A tryptophan on a helix, flanked by proline-containing loops and nearby glutamates, marks this site on a Eubacteriales methylated-DNA--[protein]-cysteine S-methyltransferase. The binder is a nanobody, numbered sequentially along its chain rather than by an antibody scheme. All structures and binding outcomes here are computed predictions, not measurements.

Target sequence: MSFSDKKTASFADFQPAPLVWTFTTPNGWVGAARSEVGLMALTLPQPSLEECNCNLTWLGINNEFPVVPPEPGHVLYGLDQALNRYFSGEMVKLDFPVDWSVFTPFQQRVLQVVQGIRYGVLLSYGQVAALAGYPRAARAVGGALGANRILLVIPCHRVIRGDGTLGGFGCGLAWKESLLTIEGLHPGSNGRYTFA

Starting nanobody: EVQLLESGGGEVQPGGSLRLSCAASGFTFSISVMSWYRQAPGKQREWVSTIRGRGRTDYAESVKGRFTISRDNAKNTLYLQMSSLRAEDTAVYYCARLAFGYDPSGKFQPSLVWGQGTLVTVKP

Predicted starting complex, target first:
Amino acid sequence: MSFSDKKTASFADFQPAPLVWTFTTPNGWVGAARSEVGLMALTLPQPSLEECNCNLTWLGINNEFPVVPPEPGHVLYGLDQALNRYFSGEMVKLDFPVDWSVFTPFQQRVLQVVQGIRYGVLLSYGQVAALAGYPRAARAVGGALGANRILLVIPCHRVIRGDGTLGGFGCGLAWKESLLTIEGLHPGSNGRYTFA
Amino acid sequence: EVQLLESGGGEVQPGGSLRLSCAASGFTFSISVMSWYRQAPGKQREWVSTIRGRGRTDYAESVKGRFTISRDNAKNTLYLQMSSLRAEDTAVYYCARLAFGYDPSGKFQPSLVWGQGTLVTVKP
Repeated sequence: MSFSDKKTASFADFQPAPLVWTFTTPNGWVGAARSEVGLMALTLPQPSLEECNCNLTWLGINNEFPVVPPEPGHVLYGLDQALNRYFSGEMVKLDFPVDWSVFTPFQQRVLQVVQGIRYGVLLSYGQVAALAGYPRAARAVGGALGANRILLVIPCHRVIRGDGTLGGFGCGLAWKESLLTIEGLHPGSNGRYTFA
Repeated sequence: EVQLLESGGGEVQPGGSLRLSCAASGFTFSISVMSWYRQAPGKQREWVSTIRGRGRTDYAESVKGRFTISRDNAKNTLYLQMSSLRAEDTAVYYCARLAFGYDPSGKFQPSLVWGQGTLVTVKP
């Protein structure tokens, strides 16, 4: 069996261990994790700190990891302010470094295309597949988007089906629709979104 | 308790104007994403316009240039100024708030919180 090399770097295997922090927004608690390179996880707002910590654990962040917010001057220091502005409806670039080592090579290519989708712009799964160099792999793109642990900064909510319907979203379609609403994207009277 | 109370609806001739108001209470209005929706008889509810806490606005294509959304944060009031009204604008107009919290079924997720609606009738 050749699957003994199937491992992707897990958070438990990282050296040094990931650093974790939480912060509040008007919409709830957000949890984040980072390495020396960049973000490894980012949650959507949660109703309590307890729920936020459960969400981090669900994303693979061990509750034993050190809780260390970024210091002033660190490239991730302003993440809380950026998310507060985003959820207030401001057009904000969430241009923060990502630790891509948490993803497989295929996932990296897909999610890097997704990271480039601008605020208020939609792409289809097929368009993402083509831009990632896999034009016949739209279904596999859906799987890669499902592996996204770094929500908002990698804006997988901006990827929808080619027919203008939402498709899937790991946090549920109510979240996907609400994030699109914040960005000024709304379905027409037929219930379908339009591409720019 | 969250309340959204629309007013200002009525009958108007084609080409006429109306100003809708939505009095809001029970939440921090000044930072909220607020919208107008409408529902014509026999049709699905459709989005009309959205305004964010800092005033950035968006409009459905069918109303661009004719409708203006605005807010008065001191009065906790959302407005929709409608002009050049057409028969197809006849609908019940709803004020809506994008809320992040527990929905009526007890599930935590974002949802739209609706007012009672106000009827706008544009005579044929």

Initially, the nanobody's CDR3 covers that tryptophan, Trp175, and neighbouring target residues, while CDR2 reaches the target's Gly89 loop and CDR1 touches its Pro26. Every mutation is made in the nanobody, on the baseline, meaning the best design so far.

## p.Asp58Leu

The CDR2 mutation p.Asp58Leu is expected to reduce affinity sharply. Asp58 only grazes the target's Gly184, yet with leucine the nanobody cannot be placed reliably. So faint a contact does not explain the loss.

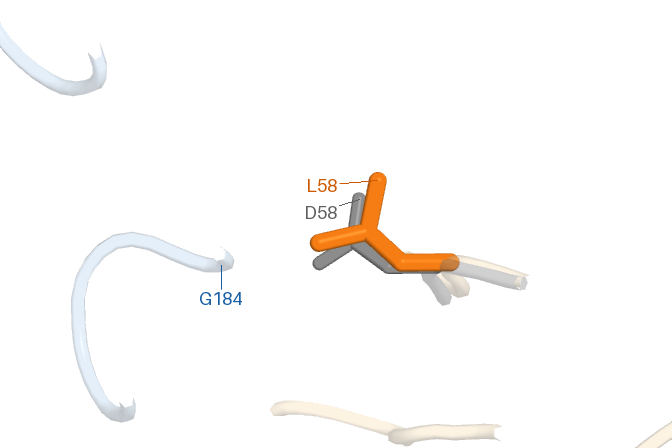
The p.Asp58Leu site beside target Gly184, with the old side chain gray, the new one orange and target residues blue. The close-ups each come from a single predicted structure, whose polar contacts are dashed; only those that persist from model to model count as bonds in the text.

## p.Phe100Leu

With p.Phe100Leu in CDR3, the nanobody is predicted to bind worse. Phe100 rests against the target's Asn27 and Trp175, whereas the mutant's binding arrangement is uncertain. Leucine is also hydrophobic, but may lack the broad, flat face this surface needs.

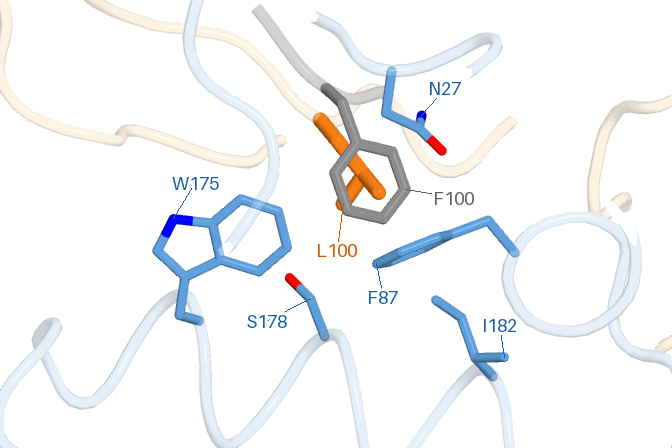
The p.Phe100Leu site among target Asn27, Phe87, Trp175, Ser178 and Ile182.

## p.Ser32Ala

In CDR1, p.Ser32Ala leaves predicted affinity essentially unchanged. Neither serine nor alanine keeps in touch with the target. The nanobody's Arg52 gains a hydrogen bond to the backbone of target Thr181 without evident benefit, and the starting design remains the baseline.

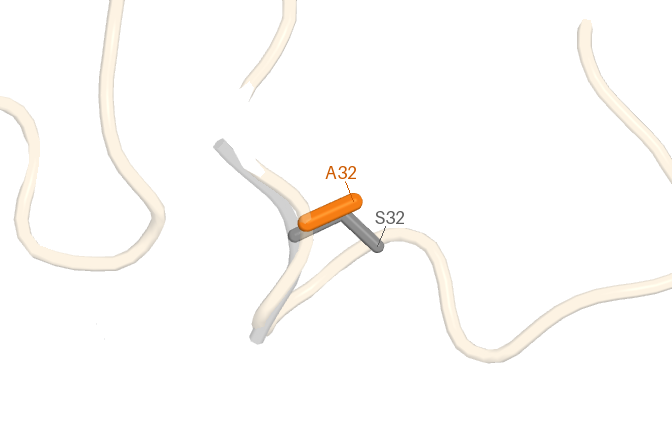
The p.Ser32Ala site, with no target residue near enough to draw.

## p.Arg52Asn

The CDR2 mutant p.Arg52Asn is predicted to bind far worse. Arg52 lies against target Gly89 and hydrogen-bonds to the backbone of target Ile182. Asparagine is probably too short to span these separate stretches of chain, and no dependable complex emerges.

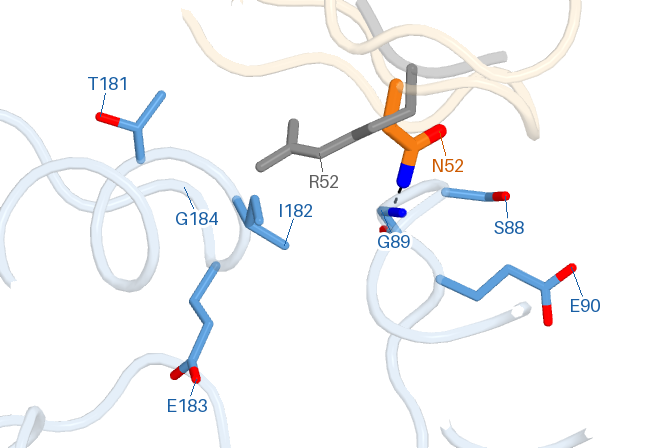
The p.Arg52Asn site with target Ser88 to Glu90 and Thr181 to Gly184.

## p.Leu112Arg

Introducing p.Leu112Arg into CDR3 is expected to enhance affinity. Leucine makes no lasting contact, but arginine forms a salt bridge with Glu177 and a hydrogen bond with Thr181 on the target helix. Nanobody Arg52 also bonds to the Thr181 backbone.

These gains apparently outweigh the loss of framework Trp47's hydrogen bond to target His186 and of CDR3 Leu98's packing against target Ile182. The mutant becomes the baseline.

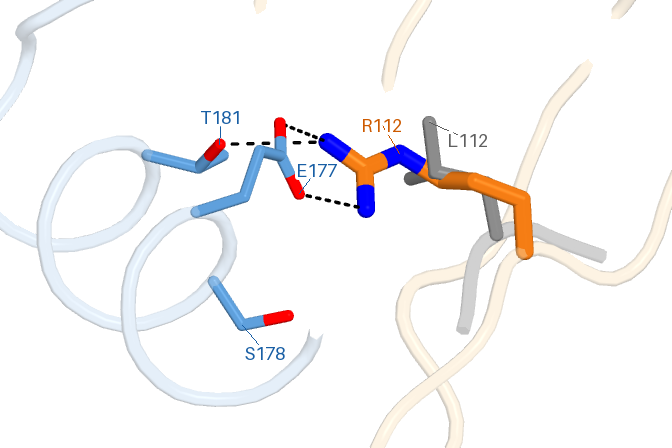
The p.Leu112Arg site beside target Glu177, Ser178 and Thr181.

## p.Arg54Gly

The nanobody is predicted to bind better with p.Arg54Gly in CDR2. Arginine's packing and salt bridge with target Glu90 disappear, and glycine merely brushes target Ser88. Nanobody Leu98 regains target Ile182, while Arg52 loses its bond to the target's Thr181 backbone.

The contacts alone do not clearly explain the gain; glycine may let the loop settle more comfortably. The mutation is carried forward.

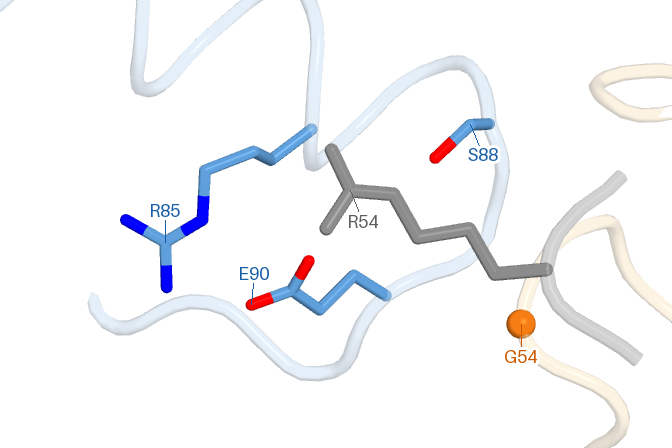
The p.Arg54Gly site with target Arg85, Ser88 and Glu90.

## p.Ile31Phe

Reduced affinity is expected from p.Ile31Phe in CDR1. Isoleucine sits against the target's Pro26, whereas phenylalanine only skims that proline and Ser88, suggesting that the larger ring fits poorly. New packing between nanobody Phe108 and target Trp175 does not appear to compensate, and Ile31 stays.

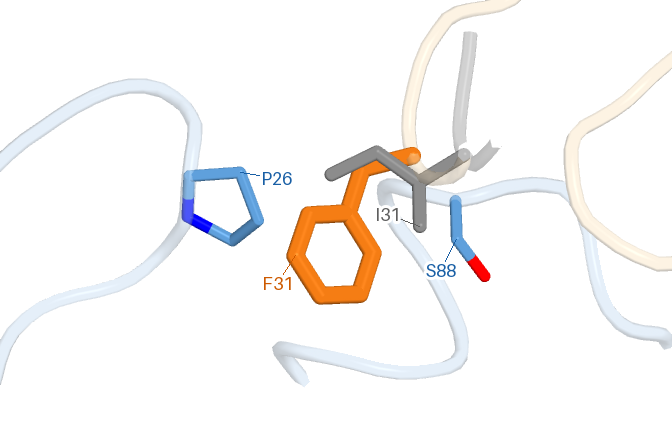
The p.Ile31Phe site near target Pro26 and Ser88.

## p.Arg56Leu

The CDR2 mutation p.Arg56Leu is expected to enhance affinity greatly. Arg56 touches the target's Met91 and hydrogen-bonds to its Gly89 backbone and Tyr119. Leucine instead nestles against target Glu90 and Met91, while nanobody Arg52 takes over the bonds to Gly89 and Tyr119 and adds contact with target Gly184.

A plausible reading is that the neighbouring arginines compete for the same partners, and leucine frees them for Arg52 while supplying nonpolar surface. This mutant is the new baseline.

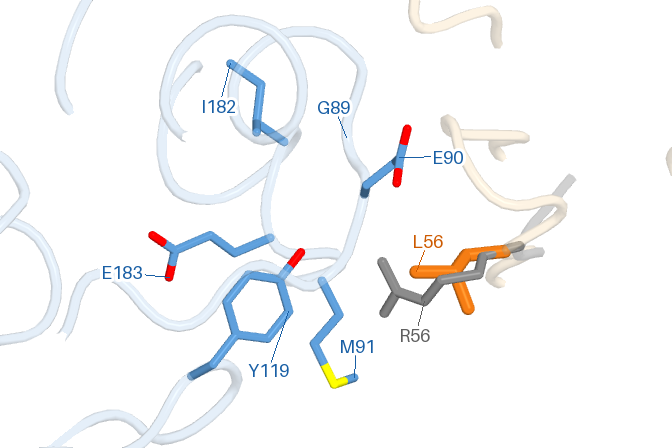
The p.Arg56Leu site with target Gly89, Glu90, Met91, Tyr119, Ile182 and Glu183.

## p.Pro110Tyr

Much worse binding is predicted for p.Pro110Tyr in CDR3. Proline fits against the target's Ala174, Trp175 and Ser178; tyrosine exchanges Trp175 for Glu177. Nanobody Arg52 and Leu98 both lose their packing against target Ile182, although Phe100 and Tyr102 in CDR3 gain contacts. The bulky ring may shift the nanobody along the helix, so proline remains.

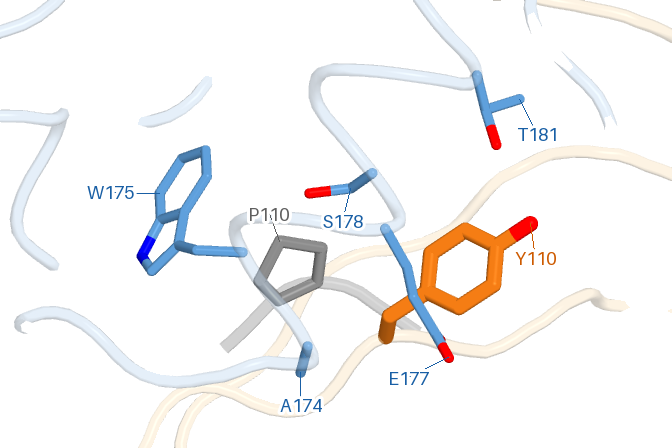
The p.Pro110Tyr site beside target Ala174, Trp175, Glu177, Ser178 and Thr181.

## p.Phe108Leu

The CDR3 mutant p.Phe108Leu is predicted to bind far worse. Like phenylalanine, leucine meets target Gln46 and Pro47, and its backbone adds a hydrogen bond to target Trp175. Nanobody Phe100, however, loses target Phe87. The ring may help position CDR3, but these modest changes hardly account for so large a drop.

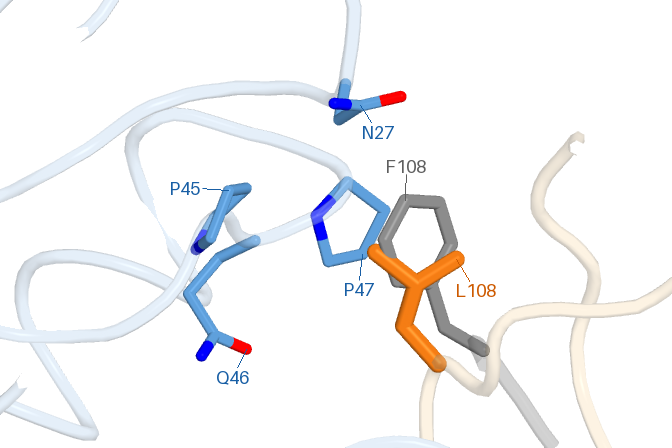
The p.Phe108Leu site with target Asn27, Pro45, Gln46 and Pro47.

## p.Arg52Ser

A steep reduction in affinity is expected from p.Arg52Ser. In this baseline, Arg52 hydrogen-bonds to the target's Tyr119 and the backbones of Gly89 and Ile182, and also lies against Gly184. Serine presumably cannot reach across these partners, and the mutant has no trustworthy placement.

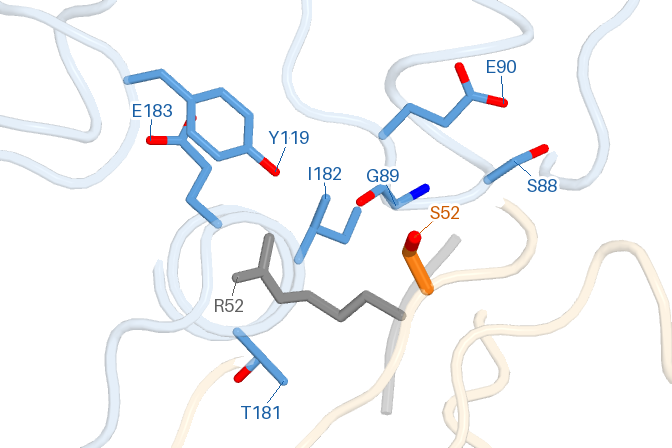
The p.Arg52Ser site with target residues including Gly89, Tyr119 and Ile182.

## p.Arg52Leu

With p.Arg52Leu, the nanobody is predicted to bind much worse. Its position on the target becomes unclear. Leucine can mimic arginine's hydrocarbon stem but not its hydrogen-bonding tip, suggesting that packing alone is insufficient here.

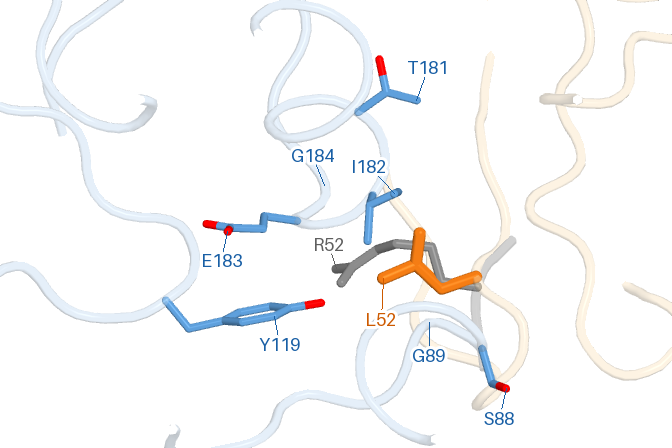
The p.Arg52Leu site with target residues including Gly89, Tyr119, Ile182 and Gly184.

## p.Phe100Leu on the current baseline

Repeated in this background, p.Phe100Leu is expected to reduce affinity severely. Leucine keeps phenylalanine's contacts with target Asn27 and Phe87 but loses Trp175. Nanobody Arg52 and Leu98 also stop packing against target Ile182, and new contacts, including a hydrogen bond from nanobody Thr50 to target His186, do not make up for it. Both backgrounds point to a preference for the aromatic ring.

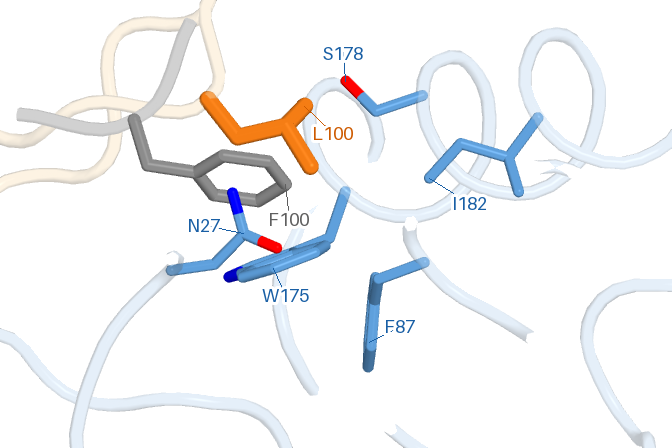
The p.Phe100Leu site with target Asn27, Phe87, Trp175, Ser178 and Ile182.

## p.Arg52Phe

The p.Arg52Phe mutant is predicted to bind far worse, and no convincing complex is found. Phenylalanine offers bulk but cannot replace arginine's hydrogen bonds. Together with asparagine, serine and leucine, it suggests that this position needs both reach and a polar, perhaps positively charged, tip.

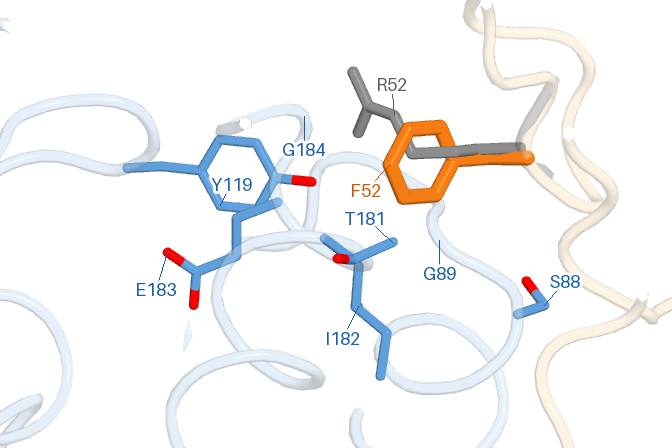
The p.Arg52Phe mutant laid onto the baseline's pose, with target residues including Gly89, Tyr119 and Ile182.

## p.Arg112Asp

Reversing the charge with p.Arg112Asp is expected to reduce affinity greatly. The salt bridge to target Glu177 and hydrogen bond to Thr181 vanish, and aspartate finds no stable partner. Nanobody Phe108 also leaves target Gln46 and Pro47 for Ala174. The short, acidic side chain is probably repelled by Glu177, and the baseline keeps arginine.

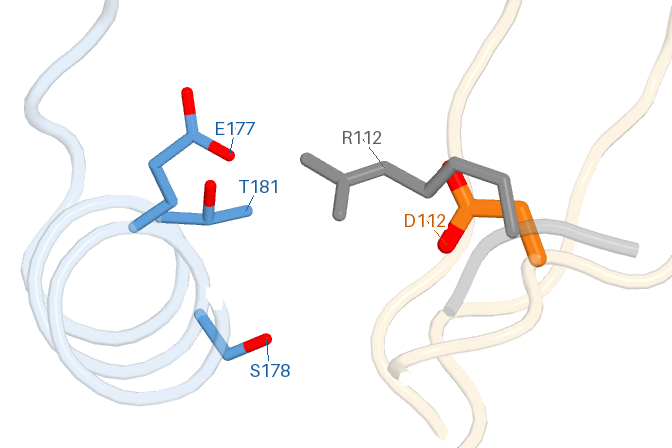
The p.Arg112Asp site beside target Glu177, Ser178 and Thr181.

## What the predictions favor

The best design combines p.Arg54Gly, p.Arg56Leu and p.Leu112Arg. It is predicted to bind far better than the start, with a confidently modelled interface.

Final nanobody: EVQLLESGGGEVQPGGSLRLSCAASGFTFSISVMSWYRQAPGKQREWVSTIRGGGLTDYAESVKGRFTISRDNAKNTLYLQMSSLRAEDTAVYYCARLAFGYDPSGKFQPSRVWGQGTLVTVKP

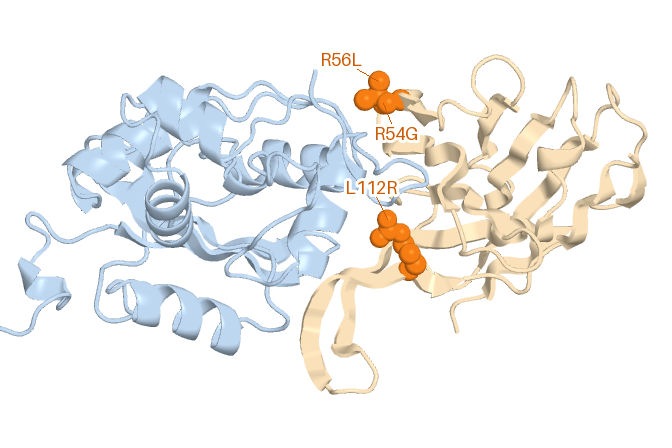
The whole final complex, with the target pale blue, the nanobody pale orange and side chains that differ from the start as orange spheres.

In CDR2, the predictions favor a long hydrogen-bond donor, Arg52, linking the target's Gly89, Tyr119 and Ile182. Beside it they prefer small Gly54 and nonpolar Leu56 to further arginines. In CDR3, they favor aromatic Phe100 against target Trp175, aromatic Phe108 against target Gln46 and Pro47, compact Pro110 on the helix, and positive Arg112 opposite target Glu177. Nanobody Trp47, Gly53, Leu98, Tyr102 and Gln109 also make contact, but their preferences are untested.

The changes to avoid, on these predictions, are replacing Arg52, trading either phenylalanine or Asp58 for leucine, putting large rings at nanobody positions 31 or 110, and facing the target's Glu177 with another negative charge.